# Mutating a minibinder against Mucorales RNase P subunit p30

This site on RNase P subunit p30 from Mucorales mixes aromatic and aliphatic side chains with arginines, a lysine and an aspartate. A binder has to cover greasy surface while accommodating charges that are costly to take out of water. All structures and binding effects described here are computed predictions, not measurements.

Target sequence: MIYDFNIPYPNNSDATELQRIEKILDRLDSFKNNSVVALNLSMEGNLADVKPIAPVAPQKFIHMQQLTRVTLLIEDSKKNYQLAASSAYPKIDILAVRPTNFDICKHACQTLEVDLISLDLAKTKALPGFVAAQVAVNRGIFFEICYSQSFRDPNKRFLFFNNVKRLVEVTRGHNLIFSSEAMRALDIRRPADLRILGAMFGMTHDQVETTVTVNYSKLLKRSETRKLTYNATIALDKSQLFAEPLALKGDTSFSLKRKETSQSESKRAAKRNKGQKQIK

Starting binder, 93 residues: MRRKNLNEPEGFEELINGLYFLFVLVDRTEAQDELLLRIIEILNRLRREGRRMSREHRRLVEEFLRSMIEEYREIGDYERAREAEELLREVRR

The two are predicted to dock like this:
Amino acid sequence: MIYDFNIPYPNNSDATELQRIEKILDRLDSFKNNSVVALNLSMEGNLADVKPIAPVAPQKFIHMQQLTRVTLLIEDSKKNYQLAASSAYPKIDILAVRPTNFDICKHACQTLEVDLISLDLAKTKALPGFVAAQVAVNRGIFFEICYSQSFRDPNKRFLFFNNVKRLVEVTRGHNLIFSSEAMRALDIRRPADLRILGAMFGMTHDQVETTVTVNYSKLLKRSETRKLTYNATIALDKSQLFAEPLALKGDTSFSLKRKETSQSESKRAAKRNKGQKQIK
Amino acid sequence: MRRKNLNEPEGFEELINGLYFLFVLVDRTEAQDELLLRIIEILNRLRREGRRMSREHRRLVEEFLRSMIEEYREIGDYERAREAEELLREVRR
Repeated sequence: MIYDFNIPYPNNSDATELQRIEKILDRLDSFKNNSVVALNLSMEGNLADVKPIAPVAPQKFIHMQQLTRVTLLIEDSKKNYQLAASSAYPKIDILAVRPTNFDICKHACQTLEVDLISLDLAKTKALPGFVAAQVAVNRGIFFEICYSQSFRDPNKRFLFFNNVKRLVEVTRGHNLIFSSEAMRALDIRRPADLRILGAMFGMTHDQVETTVTVNYSKLLKRSETRKLTYNATIALDKSQLFAEPLALKGDTSFSLKRKETSQSESKRAAKRNKGQKQIK
Repeated sequence: MRRKNLNEPEGFEELINGLYFLFVLVDRTEAQDELLLRIIEILNRLRREGRRMSREHRRLVEEFLRSMIEEYREIGDYERAREAEELLREVRR
């Protein structure tokens, strides 16, 4: 299983940008393994303004599940980000924030109802302190290491490396994932590369294995809980922004495991099982 | 800043940064990746122990770098070949 939860997705889906993404997905698909990726729309402002995120060439990438992700770029601590008030909140598979400084990062760790804190590790100002990082870990929030950030500016490579090591330290190696944030296919690294990266950052073998495997599944379970909690609270305003952006196939939805009640135990009872499959 | 001795624990971060730079800029074989991972694990252990590289550890680093230099030259990437050559000279110093 290959995971990459940060494939940059453009605000305006012109043909050039879609072709760029398709080449990135071609690289991931070339590893000949099942994959789960997230198309990541980065935005400023209100979550209510989120634009639809459509799968890229889904008939071509039959072994790849394409999730939706939004990353809120947070530069202003004065804004009240009432994320759960937006009807888009339950429709986004992965909700992330990218704080621009220490104070906003601390606020994200302590207060924001998100799945993932995404950092620009080529910059010095947004790392959490130990206490804030532990609060986020205890809340079940994940931190992201976008390894391609070091590729963009050679003068920032030592800073990136040192910031990642600090992030590993303050999280004690917990609740970390790797993502590419690739702008081109050559930015994508193989699963074996990620294990080498983890070792270079001073992670233990167990921390690396958890980071490249289990943590993605835990993040998706947190996201599912977030979406279900919202739906239980606001029953009247369902599915307006992303009406059928993804159709569930009868085979598999690896990223969206819902509690199936006792109905799944009724065993090939009759032809009526067809209707229940379509509801998922 | 002046370069530290890459065979001593205080130089291992600079060595790993150099290896990281080569790692992120090129495709490698499985054998090169296994050797690189082994080198990084050795360096992390030696840093925790406060110990310098042995001659055997240095041979592993040199073997990796020579393999990368050969590959870079073969595909015509002379800039990366020169970066790997410089790192090799620093390890031999």

R27 and residues numbered 150 or above belong to the target; all others named belong to the binder. Each design is made from, and compared with, the parent sequence, meaning the best so far.

## N to Y at position 17, A to E at position 31

N17, on the binder's first helix, rests against target F158 and F161. A31, on the second helix, has no lasting contact. With these mutations, predicted affinity improves over the start, and the design becomes the parent sequence.

Y17 meets the same phenylalanines, plausibly offering them more nonpolar surface, while E31 stays free. Elsewhere, Y20 loses F160 and D27 loses its salt bridge to target R27. The contacts point to the tyrosine, but neither mutation is tested alone.

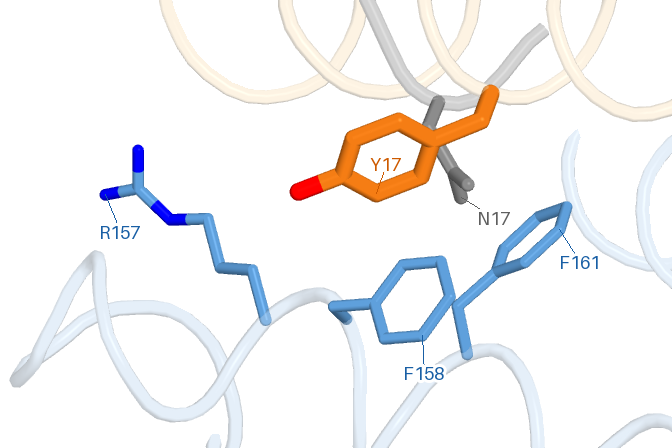
N to Y at position 17, with the old side chain gray, the new one orange and target R157, F158 and F161 blue. The close-ups each come from a single predicted structure, whose polar contacts are dashed; the text goes by what most predictions agree on, which may be fewer bonds.

## I to L at position 16, Y to F at position 20

On the first helix, I16 touches target F161 and M200. Y20 sits among F161, L197, M200 and F201 and hydrogen-bonds to S150. Incorporating these mutations is predicted to reduce affinity, so neither is kept.

L16 only grazes F161. F20 keeps its hydrophobic neighbors and adds F160, but has no hydroxyl for S150. Looser packing, the missing bond or both could be responsible.

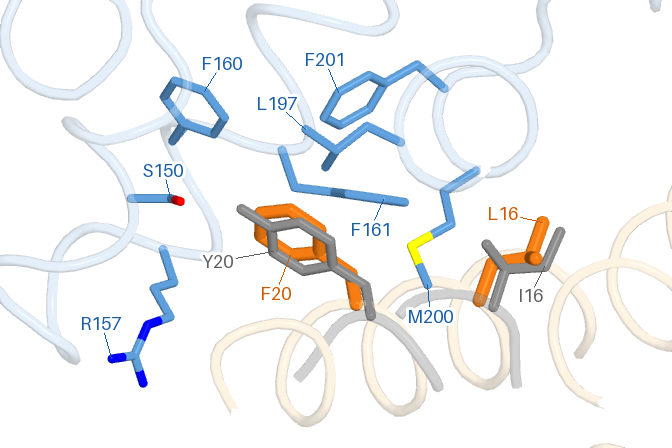
Y to F at position 20 and I to L at position 16, with target residues including S150, F161 and M200.

## F to E at position 23, R to P at position 28

F23, on the first helix, lies against target D193, I196, L197 and M200. R28, in the following loop, forms a salt bridge with D193. With this pair, the binder ends up binding far worse in the model, and the parent sequence stands.

No reliable bound arrangement emerges. A carboxylate would probably be uncomfortable among hydrophobic residues and beside D193, and proline may distort the loop.

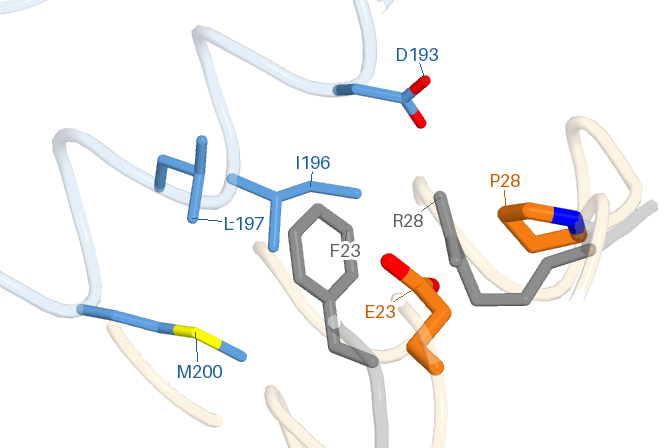
F to E at position 23 and R to P at position 28, overlaid on the parent's pose beside target D193, I196, L197 and M200.

## F to Y at position 23, R to Y at position 28

Again F23 covers the patch around target I196, and R28 pairs with D193. What the two tyrosines do to predicted binding is weaken it greatly, and they are dropped.

The binder's placement is too uncertain to read contacts. A hydroxyl buried without a partner at position 23 is one possible cost, and a bulky ring in the loop another.

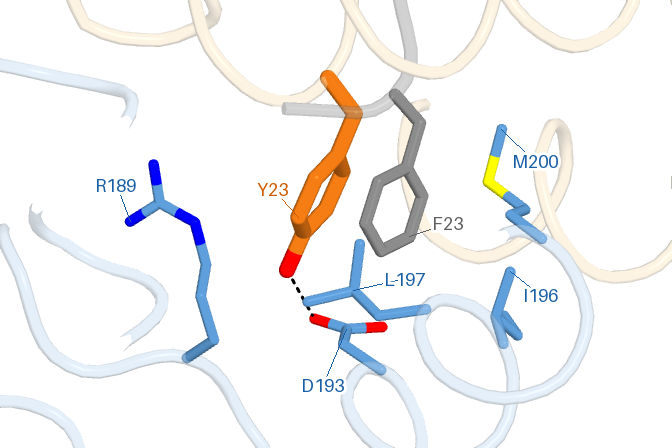
F to Y at position 23, with target R189, D193, I196, L197 and M200.

## Y to I at position 17, L to N at position 36

Y17 leans on target F158 and F161, while L36, on the second helix, covers I196 and M200. These mutations likely make a far poorer binder than the parent sequence, which stays.

The model finds no dependable pose. Asparagine brings a polar amide to a greasy patch, and isoleucine may fit the phenylalanines less well than a flat ring does.

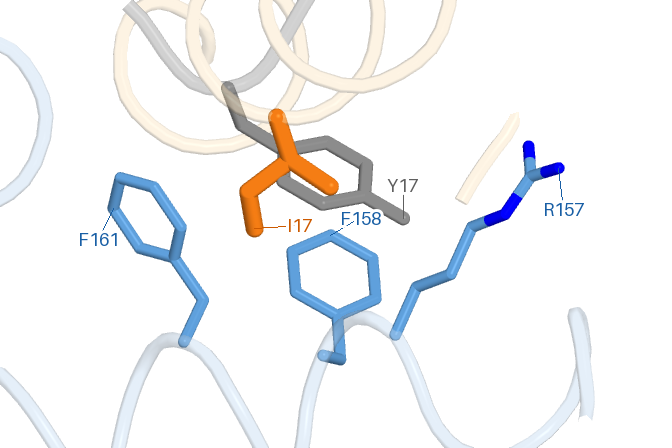
Y to I at position 17, with target R157, F158 and F161.

## Y to W at position 17, R to N at position 28

Y17 adjoins target F158 and F161, and R28 bridges to D193. In the prediction, this pair seems highly unfavorable to binding, and it is set aside.

Without a trustworthy complex, contacts cannot explain the result. Tryptophan may be too large here, but its effect cannot be separated from the loop mutation.

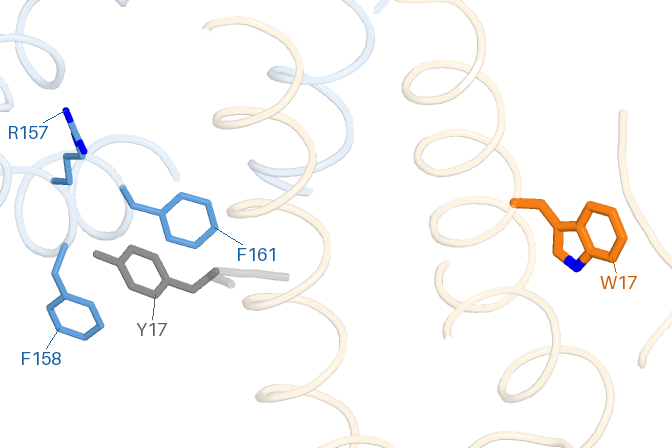
Y to W at position 17, overlaid on the parent's pose beside target R157, F158 and F161.

## F to E at position 21, D to S at position 33

F21, on the first helix, touches target R157. D33, on the second, touches I196 and lies near the likewise negative D193. Predicted affinity improves greatly over the parent sequence, and both mutations carry forward.

E21 forms a salt bridge with R157, while neutral S33 just brushes D193 and I196. Y17 gains a hydrogen bond to the F158 backbone, and V24 reaches R157. Added attraction and relieved repulsion may both contribute.

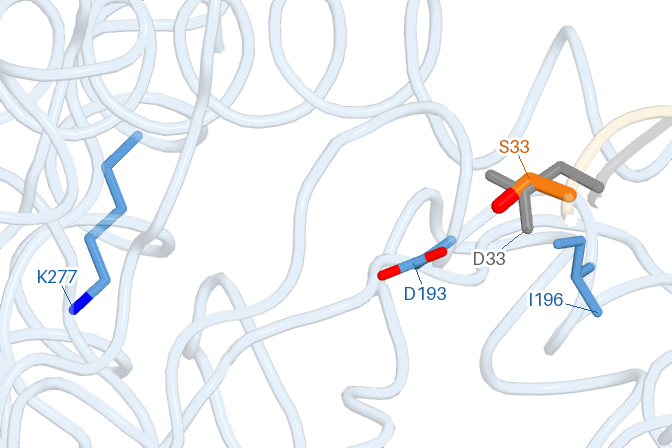
D to S at position 33, with target D193, I196 and K277.

## E to Q at position 13, D to K at position 27

E13, on the first helix, forms a salt bridge with target K165. Loop residue D27 forms one with target R27, though it also lies near D193. Incorporating these mutations is not expected to alter affinity appreciably, and the parent sequence stays.

Q13 hydrogen-bonds to K165, K27 finds no steady partner, and E21 loses its bridge to R157. Less repulsion, between D27 and D193 and between R47 and K165, may offset the lost bridges.

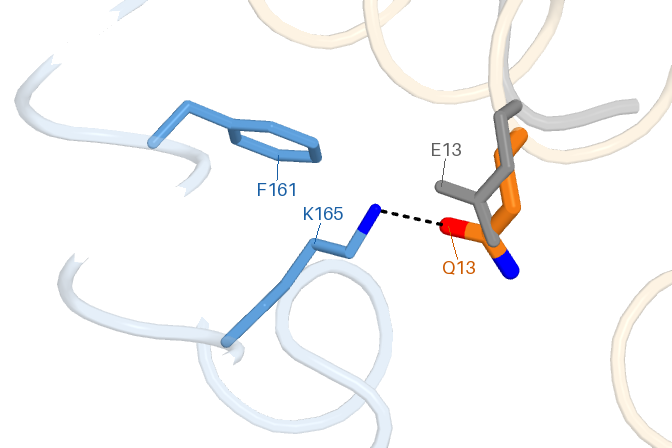
E to Q at position 13, with target F161 and K165.

## Y to I at position 20, I to M at position 40

Y20 bonds to target S150 from within its hydrophobic cluster. I40, on the second helix, contacts A199 and M200. Here the binder ends up with worse computed binding, so neither mutation is retained.

I20 touches R157, F161 and M200 but no longer reaches S150, L197 or F201. I16 also loses M200, and Y17 its backbone bond. M40 keeps the same partners, making position 20 the likelier cause.

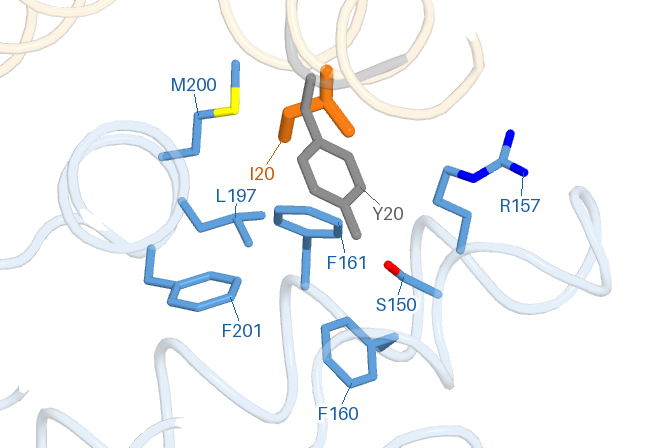
Y to I at position 20, with target residues including S150, F161, L197 and F201.

## F to I at position 23, R to L at position 28

F23 spans target D193, I196, L197 and M200, and R28 pairs with D193. What these mutations do to modelled binding is strengthen it, and both enter the parent sequence.

I23 touches only M200, L28 skims D193 and I196, and S33 gains a hydrogen bond to D193. The sparser packing does not readily explain the gain, though smaller nonpolar side chains may let this region settle better. Evidently neither the ring nor the salt bridge is essential.

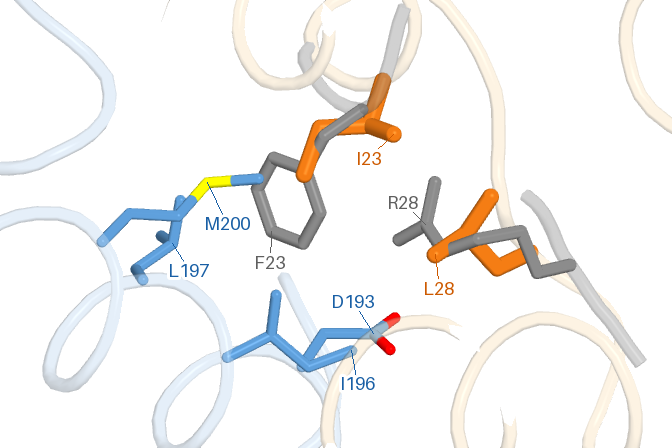
F to I at position 23 and R to L at position 28, with target D193, I196, L197 and M200.

## S to L at position 33, I to W at position 40

S33 hydrogen-bonds to target D193, and I40 sits on A199 and M200. This design is likely a far poorer binder than the parent sequence and is discarded.

L33 trades the bond for contact with A192 and I196. W40 loses M200 and bonds to the A199 backbone, which N44 releases. Larger side chains may keep the second helix from seating properly.

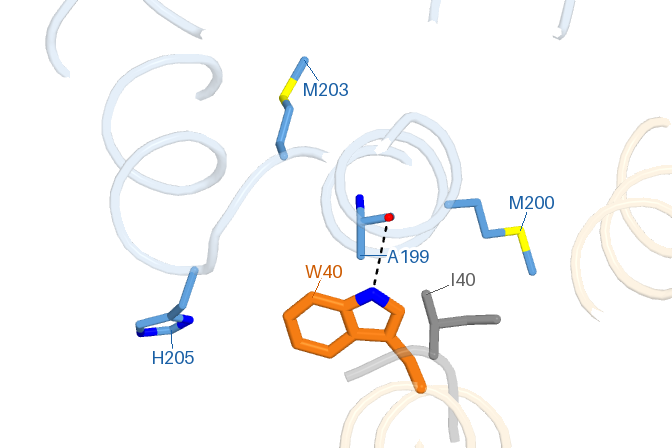
I to W at position 40, with target A199, M200, M203 and H205.

## Y to L at position 20, L to W at position 36

Y20 engages target S150, R157, F161, L197, M200 and F201, while L36 covers I196 and M200. Placed in the parent sequence, these mutations seem strongly unfavorable to predicted binding and are not kept.

L20 retains only M200, whereas W36 keeps both partners. New polar contacts to R189 and R190 apparently cannot make up for the missing tyrosine, possible crowding by tryptophan, or both.

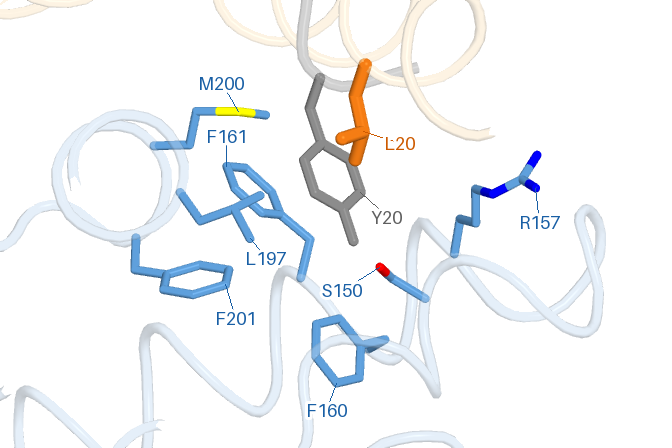
Y to L at position 20, with target residues including S150, F161, M200 and F201.

## E to Q at position 13, L to E at position 19

E13 pairs with target K165, and L19, also on the first helix, lightly touches M200. Computed affinity is sharply diminished versus the parent sequence, which stands.

No convincing complex is predicted. Because Q13 is tolerated in an earlier pairing, suspicion falls on E19, whose charge may disturb the hydrophobic interface or the binder's own fold.

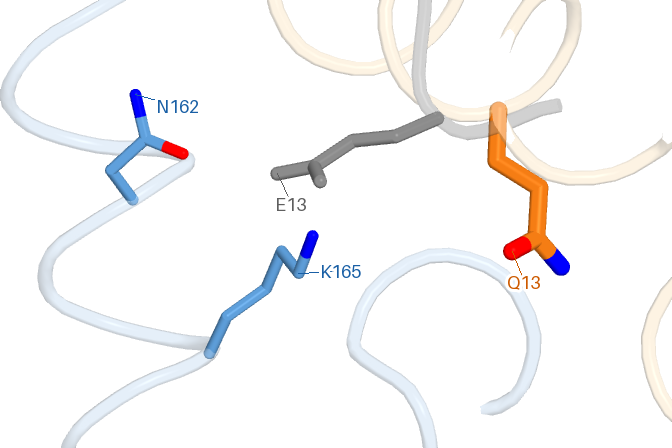
E to Q at position 13, overlaid on the parent's pose beside target N162 and K165.

## Y to F at position 17, D to E at position 27

Y17 contacts target R157, F158 and F161 and bonds to the F158 backbone. D27 pairs with target R27. Incorporating these mutations is predicted to leave affinity about level, so the parent sequence stays.

F17 keeps all three neighbors without the hydrogen bond, and E27 preserves the salt bridge. The ring appears to matter more than its hydroxyl.

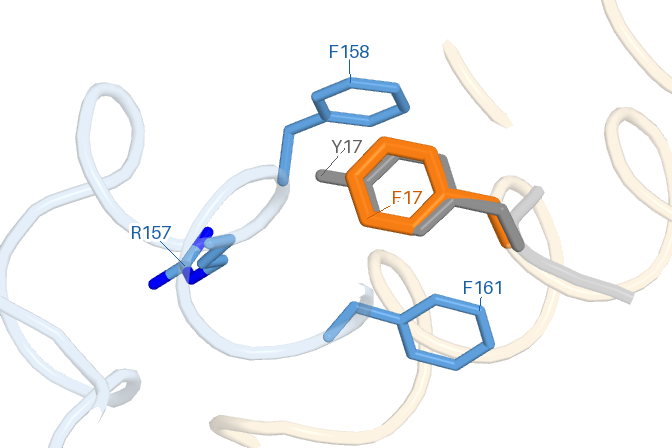
Y to F at position 17, with target R157, F158 and F161.

## Y to F at position 17, E to R at position 71

Y17 lies against target R157, F158 and F161, while E71, on the third helix, has no stable target contact. The modelled binder ends up binding about as well as before, and neither mutation is adopted.

F17 again keeps the ring contacts, and R71 stays off the interface. R80 is no longer near the similarly charged R157, with no evident net benefit.

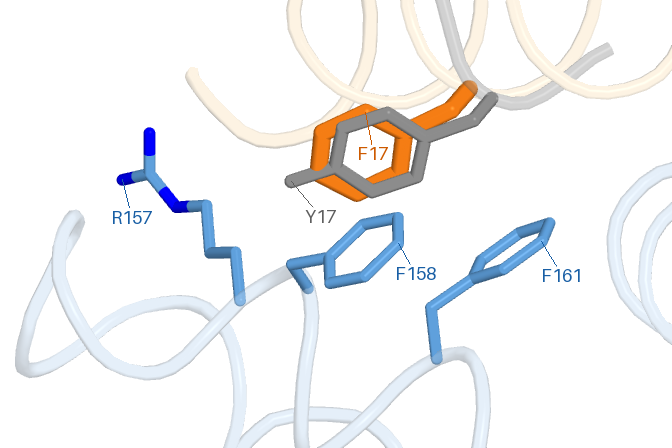
Y to F at position 17, beside target R157, F158 and F161.

## What the target wants from a binder

The best design overall carries Y17, E21, I23, L28, E31 and S33, and is predicted to bind far better than the start, with a confidently modelled interface.

Its sequence: MRRKNLNEPEGFEELIYGLYELIVLVDLTEEQSELLLRIIEILNRLRREGRRMSREHRRLVEEFLRSMIEEYREIGDYERAREAEELLREVRR

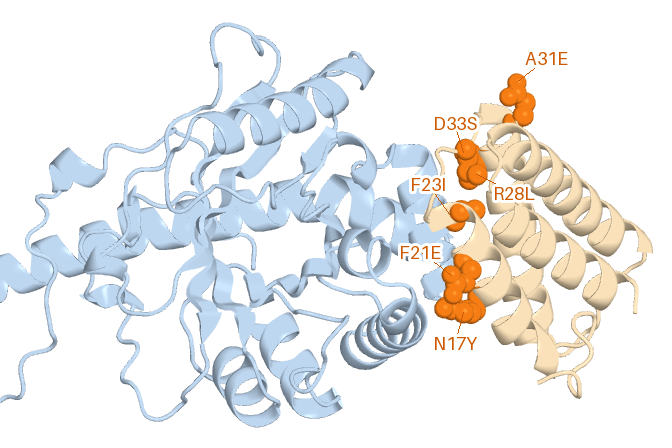
The whole final complex, with the target pale blue, the binder pale orange and side chains that differ from the start as orange spheres.

The predictions favor two aromatic anchors: tyrosine at position 20, reaching target S150 and the hydrophobic cluster, and tyrosine or phenylalanine at 17, against F158 and F161. Aliphatic I16, I23, L36 and I40 surround target M200. Among the polar contacts, they favor glutamate at 21 facing R157 together with small, neutral serine at 33 beside D193. The salt bridges from positions 13 and 27 look negotiable.

They disfavor aliphatic replacements at 20, polar or charged side chains at 19, 23 and 36, and tryptophan at 17, 36 or 40. Because every mutation is tested in a pair, these single-position preferences remain inferences.